# Side-chain replacements in a minibinder against dihydroneopterin triphosphate diphosphatase

Target sequence: MSGKKKIPISVLVVIHDVDKNILLLERSDKKGYWQSVTGSLDSYREPLFDAAKRELKEETGIDADRFELKDWNIARHFKIFRHWAHRYPEDVKFNREYFFSILIPKDLQIKLSPREHSSYCWLNSAEAIERCFSWTNKEAIRDLVKHSSSSK

Starting binder sequence: MEFWRRHGFSSLEELMAWFVSGLLDAIRDIPSRAEIQRVFERRFERFLRRFGITDEELIAMMREEFLEGIELFLAQRQ

The predicted pose of the binder on its target:
């Protein structure tokens, strides 16, 4: 059943419109838990950009080739609890997460994967930061807003 | 029923992830290590009380895991 080790490398894609409203997805397995598109690499050789495109398509139906998927070339690490580290290769202590964003029109049709997510909503950035679950997701949304505000 | 299920979590790991995510967000702008430690202790004590956690071995394990999470977070904040 389970013996396959998880890859401790993942991508996170902040989906936003021109006004920096943020699209969040509600997990099907945990009501009230909201997140951006995120997922682990399928293999150590999978390019990060391809992983981001794949996860977008799988989770939301968005065809990233129609829009500008931006690679931020930024990583953050979150700790893997030692008591559950057996699901990862030996000596793995953290997951490295890479960040992307994609600008889409707010009226774009979203097609969720019901096994993964049950609903979605558009929120302004402050509400999205408060609503999303993980600290790295919150930081990514803050980064999006900060860089846009300092842009000329 | 296990105490985390009573509070809507499907596993102890999920409950711990929830706590540490809120903790790291709370300390993100705090420069002082002494203040970070104080925030952790206050939040951890409240967490133990809210979830009725009294098993000393479990508390020690959780404390160790959360402190390591803080150190990883601080190492990359610089």
């Amino acid at each position: 059943m389970s013996g396959k080790k998880k890859i401790p490398i993942s991508v996170l894609v902040v989906i936003h419109d021109v006004d920096k409203n943020i699209l969040l997805l509600e997990r099907s397995d945990k009501k009230g838990y909201w997140q951006s598109v995120t997922g682990s690499l399928d293999s150590y050789r999978e390019p990060l950009f391809d992983a981001a495109k794949r996860e977008l398509k799988e989770e939301t139906g968005i065809d990233a080739d129609r829009f500008e998927l931006k690679d931020w070339n930024i990583a953050r690490h979150f700790k893997i609890f030692r008591h559950w580290a057996h699901r990862y290769p030996e000596d793995v202590k953290f997951n490295r997460e890479y960040f992307f964003s994609i600008l889409i029109p707010k009226d774009l049709q979203i097609k969720l994967s019901p096994r993964e997510h049950s609903s979605y909503c558009w929120l302004n950035s402050a509400e999205a930061i408060e609503r999303c679950f993980s600290w790295t997701n919150k930081e990514a949304i803050r980064d999006l807003v900060k860089h846009s505000s300092s842009s000329k | 029923m296990e105490f985390w299920r009573r509070h809507g979590f499907s596993s102890l790991e999920e409950l711990m992830a929830w706590f540490v995510s809120g903790l790291l967000d709370a300390i993100r702008d705090i420069p002082s290590r002494a203040e970070i430690q104080r925030v952790f202790e206050r939040r951890f004590e409240r967490f133990l009380r809210r979830f009725g956690i009294t098993d000393e071995e479990l508390i020690a394990m959780m404390r160790e895991e959360f402190l390591e999470g803080i150190e990883l977070f601080l190492a990359q904040r610089q």

The target was dihydroneopterin triphosphate diphosphatase from Pseudomonadota, and the 78-residue binder faced it mainly with helices 2 and 4. The site on the target included strand residues H77, F78, K79 and F94, a loop carrying F81, R82, H83 and W84, and the F133–S134 loop leading into a helix with W135, K138, E139 and R142. All structures and outcomes here were computed, and none came from experiment.

Each candidate was built on, and compared with, the best design up to that point, called the baseline.

## Candidate 1: S10W and E13F

Two polar binder residues became aromatic. Loop residue S10 had grazed target K30, while E13 in helix 2 had rested on target W84 and formed a salt bridge with R87.

The result was a large predicted loss, with no reliable model of the complex. Removing the charge pair or adding bulk could have been responsible.

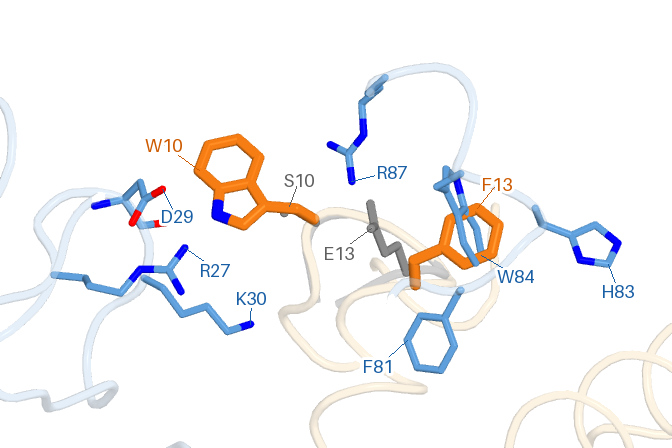
S10W and E13F are overlaid on the earlier pose near target K30, W84 and R87, with old side chains gray, new ones orange and target residues blue. Each close-up shows one of several predicted models, with close polar atoms joined by dashes; some don't hold up in repeat predictions, and the text doesn't count them.

## Candidate 2: G69F and L72D

In helix 4, G69 had only brushed target K79, whereas L72 had nestled among target H77, F78, K79 and F94.

This pair scored far below the baseline and could not be placed with confidence. Aspartate probably suited the partly aromatic patch poorly, although phenylalanine may also have lacked room.

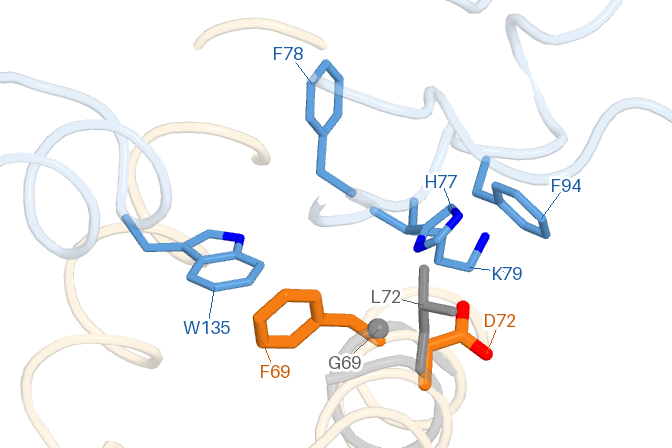
G69F and L72D are superimposed on the earlier pose beside target H77, F78, K79 and F94.

## Candidate 3: S21N

S21 in helix 2 had touched target S134 and hydrogen-bonded to the backbone of F133 and W135.

Asparagine was computed to be strongly unfavorable. No dependable pose emerged to explain why, though the longer side chain may have fitted this version of the interface poorly.

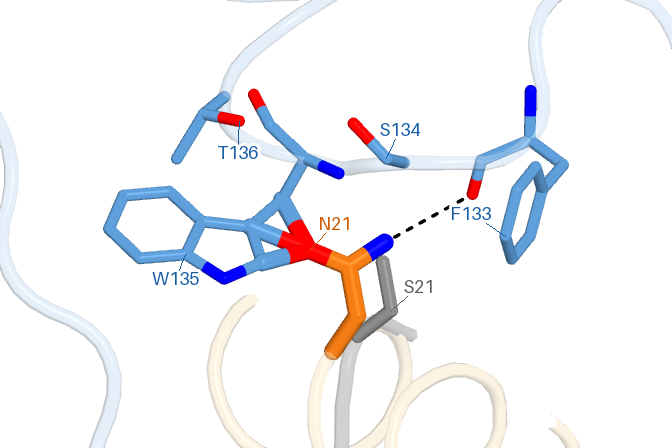
S21N is shown with target F133, S134 and W135.

## Candidate 4: L24Y

L24, also in helix 2, had lain against target W135.

Tyrosine gave a predicted gain, and L24Y entered the baseline. Y24 kept the W135 contact, plausibly offering the indole a broader, flatter partner. Elsewhere, binder Q76 reached target R76, while binder E65 lost a hydrogen bond to the backbone of target H83.

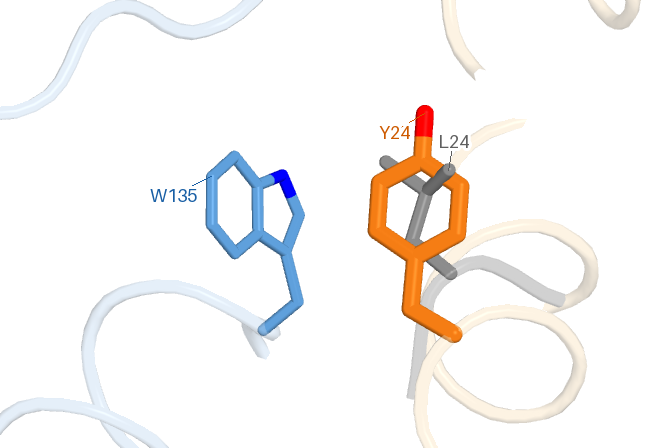
L24Y is shown beside target W135.

## Candidate 5: R28A and E65Y

R28 in helix 2 had paired with target E139 while lying against the like-charged R142. E65 in helix 4 had contacted target F81, formed a salt bridge with K79, and hydrogen-bonded to H83 and the R82 backbone.

Together the replacements were predicted to be very harmful, and the binder's position became uncertain. The loss of polar anchors on both helices was a likely cause.

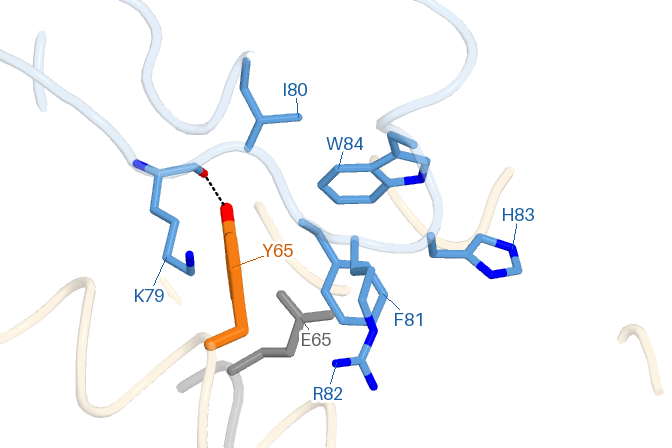
E65Y is shown with target K79, F81, R82 and H83.

## Candidate 6: D25L and E64D

D25 in helix 2 had formed salt bridges with target K138 and R142, and E64 in helix 4 with target R82.

The pair was predicted to be harmless, but brought no advantage and was not kept. L25 skimmed target I129, E130 and K138, and D64 hardly reached R82. The original bridges seemed dispensable, perhaps partly because binder D29 now paired with target R142.

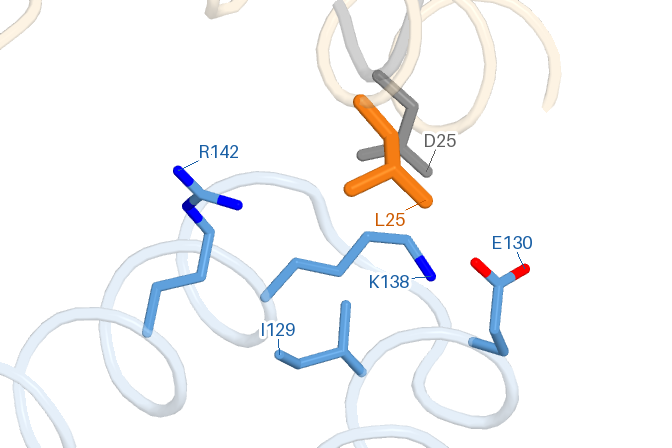
D25L is shown near target I129, E130, K138 and R142.

## Candidate 7: S21F and E68Q

In this baseline, S21 had hydrogen-bonded to the backbone of target F133. E68 in helix 4 had made salt bridges with target K79 and R82.

The candidate scored below the baseline. F21 covered target F133, S134 and W135 without the hydrogen bond, while Q68 hydrogen-bonded to K79 but carried no charge. The added packing apparently failed to repay the lost polar interactions.

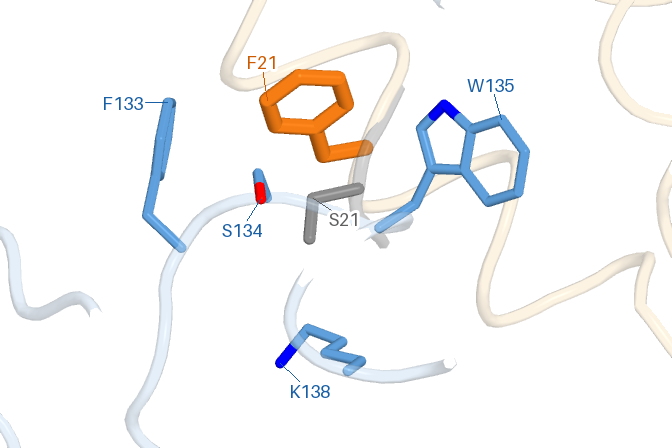
S21F is shown with target F133, S134 and W135.

## Candidate 8: F66L and L72F

Two hydrophobic residues in helix 4 traded identities. F66 had leaned on target F81, and L72 had occupied the target's H77, F78, K79 and F94 patch.

A large predicted loss followed. L66 still met F81, but F72 retained only F94, and binder E64 and E65 lost polar links to target R82. Shape probably mattered beyond hydrophobicity, though neither replacement was tested alone.

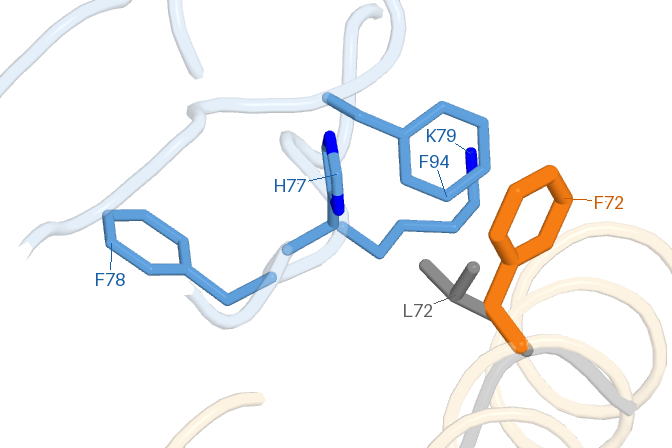
L72F is shown with target H77, F78, K79 and F94.

## Candidate 9: Q76H

Near the end of helix 4, Q76 had contacted target R76 and H77 and hydrogen-bonded to the H77 backbone.

Histidine scored far below the baseline. It still touched and hydrogen-bonded to target H77, but the backbone bond and the R76 contact were gone. Glutamine's flexible amide may have reached the strand better, although these modest changes did not fully explain so large a drop.

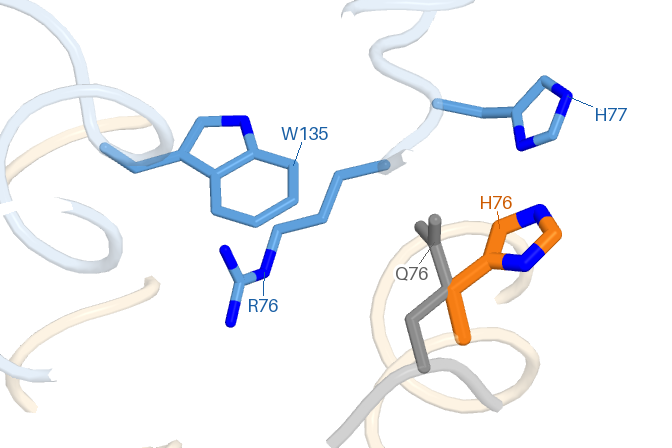
Q76H is shown beside target R76, H77 and W135.

## Candidate 10: S21M and L72Q

These replacements removed the serine bonded to the backbone of target F133 and the leucine seated on the target's strands.

The combination was computed to be unfavorable. M21 contacted target F78, S134 and W135, with a hydrogen bond between its backbone and that of W135. Q72 kept target K79 and F94 but lost H77 and F78, again suggesting that leucine filled this patch better.

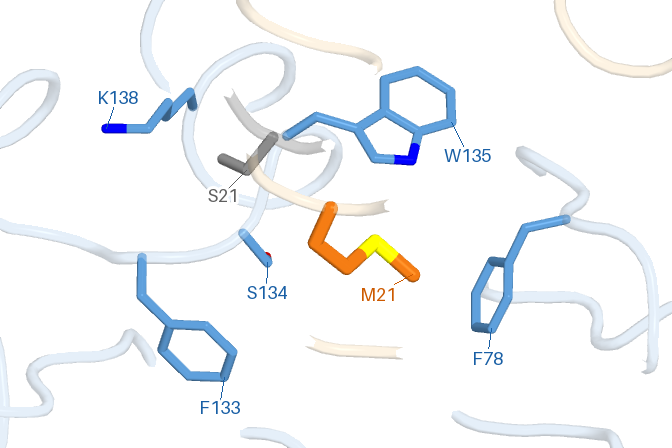
S21M is shown with target F78, S134 and W135.

## Candidate 11: S21N and E65D

S21, the partner of the target F133 backbone, was lengthened. E65, which had engaged target K79, F81, R82 and H83, was shortened.

This was predicted to be harmful. N21 touched target S134 and bonded to the W135 backbone. D65 formed a salt bridge with target R82 but gave up K79 and H83, so charge may have been insufficient without glutamate's reach. S21N could also have contributed.

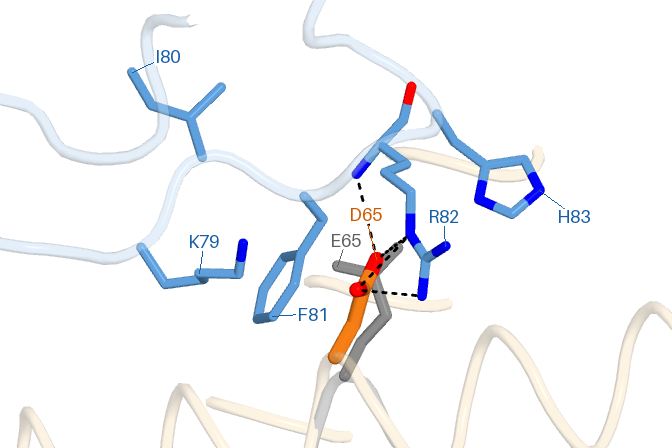
E65D is shown with target K79, F81, R82 and H83.

## Candidate 12: S21N

Asparagine alone replaced S21, this time in the baseline containing Y24, where serine had bonded to the backbone of target F133.

The outcome was a predicted loss. N21 lay against target F133 and S134, and its hydrogen bond went to the W135 backbone. That exchange appeared to be a poor one in these surroundings, despite the extra packing.

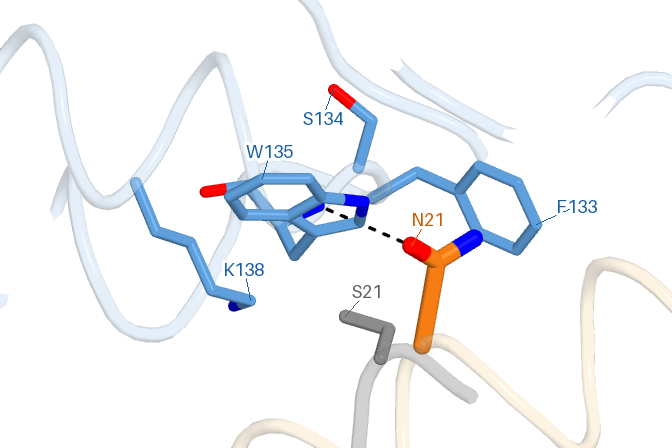
S21N is shown next to target F133, S134, W135 and K138.

## Candidate 13: V20F

V20 in helix 2 had made only glancing contact with target F81 and W135.

Phenylalanine scored below the baseline. It reached both rings, but binder W18 lost target F133, and binder D25 lost its packing with target K138 and its bridge to R142. The bulky ring may have displaced the helix.

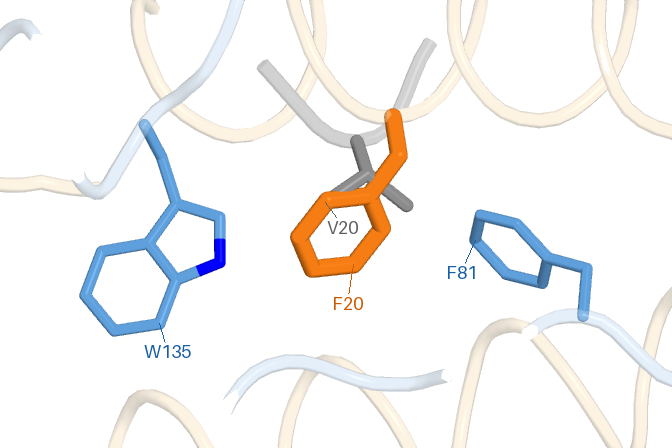
V20F is shown with target F81 and W135.

## Candidate 14: S21Y and E64Q

S21 had supplied its hydrogen bond to the target F133 backbone, and E64 its salt bridge to target R82.

Replacing both was computed to be unfavorable. Y21 spread over target F133, S134 and W135 without that bond, and Q64 scarcely met R82. Because candidate 6 had tolerated losing the E64 bridge, tyrosine was the likelier cause.

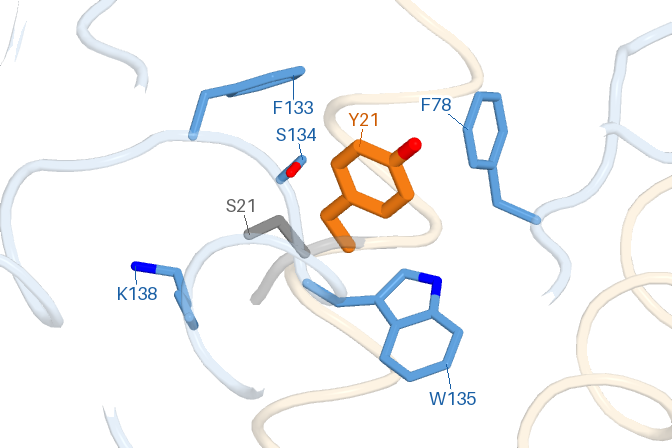
S21Y is shown near target F78, F133, S134 and W135.

## Candidate 15: G69A and F73Y

Helix 4 received a methyl group at G69, which had only brushed target K79, and a hydroxyl at F73, which had rested on target W135.

The pair was predicted to be helpful, and both joined the baseline. A69 fitted against target K79 and F81, while Y73 kept W135. Alanine plausibly filled a small gap and stabilized the helix, but its contribution could not be separated from tyrosine's.

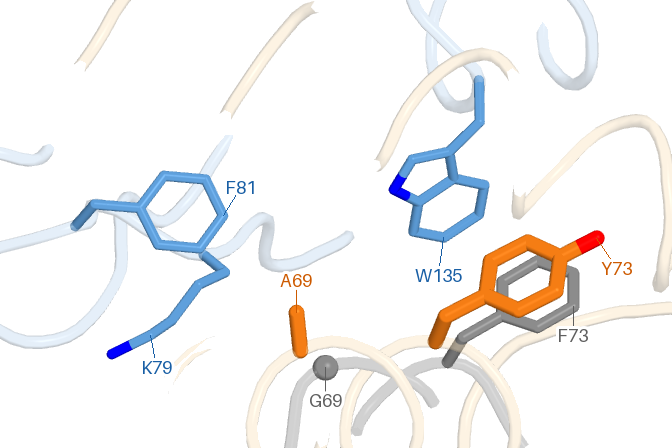
G69A and F73Y are shown with target K79, F81 and W135.

## Candidate 16: A17L and S21N

In helix 2, A17 had sat just within reach of target F81 and F133. One turn along, S21 had touched F133 and bonded to its backbone.

This candidate scored above the baseline, and both replacements were kept. L17 packed against target F81 and F133, while N21 contacted F133 and bonded to the W135 backbone. Since S21N alone had been unfavorable earlier, leucine may have outweighed its cost, or the altered surroundings may have suited asparagine. A17L was never tested alone.

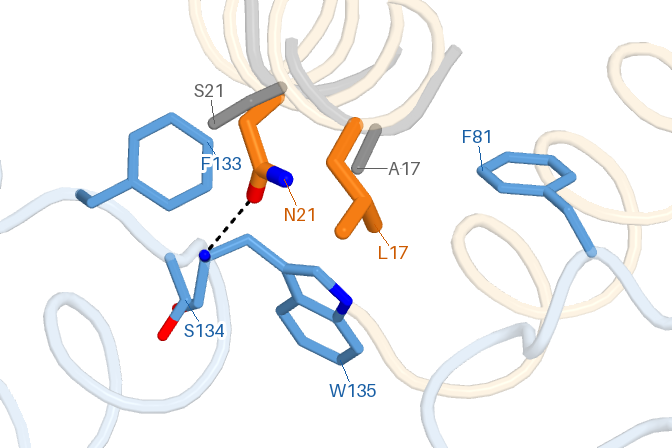
A17L and S21N are shown with target F81, F133, S134 and W135.

## The resulting design

Candidate 16 was the best overall. It carried A17L, S21N, L24Y, G69A and F73Y, scored far above the starting design, and had a confidently predicted interface.

Final binder sequence: MEFWRRHGFSSLEELMLWFVNGLYDAIRDIPSRAEIQRVFERRFERFLRRFGITDEELIAMMREEFLEAIELYLAQRQ

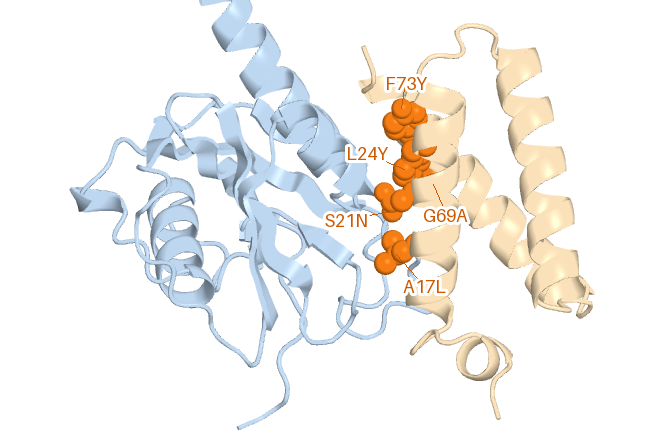
The whole final complex is shown with the target pale blue, the binder pale orange and the side chains that differ from the start as orange spheres.

## What the predictions favored against this target

The predictions favored closely fitted packing around the target's aromatic residues. Binder Y24 and Y73 met target W135, L17 spanned target F81 and F133, and M16, V20, F66 and the small A69 surrounded F81. Binder L72 covered the strand patch around target F78 and F94. Of the retained replacements, only L24Y was shown to give a predicted gain by itself.

Around that core, the favored designs kept a long acidic side chain at binder position 65 for target K79, and glutamine at 76 for the target H77 backbone. They also kept glutamates at 13 and 68, facing target R87 and K79, although these were never changed singly. Binder position 21 did best with a small side chain able to hydrogen-bond to the target backbone: serine, or asparagine in the design containing L17, A69 and Y73. The salt bridges of binder D25 and E64 appeared expendable.

The predictions argued against phenylalanine at binder position 20 and histidine at 76. On the less direct evidence of paired replacements, they also disfavored bulky residues at 21, aromatics at 10 and 13, phenylalanine at 69, and every tested departure from E65 or L72. Added contact tended to be favored where a side chain filled available space while sparing the main anchors nearby.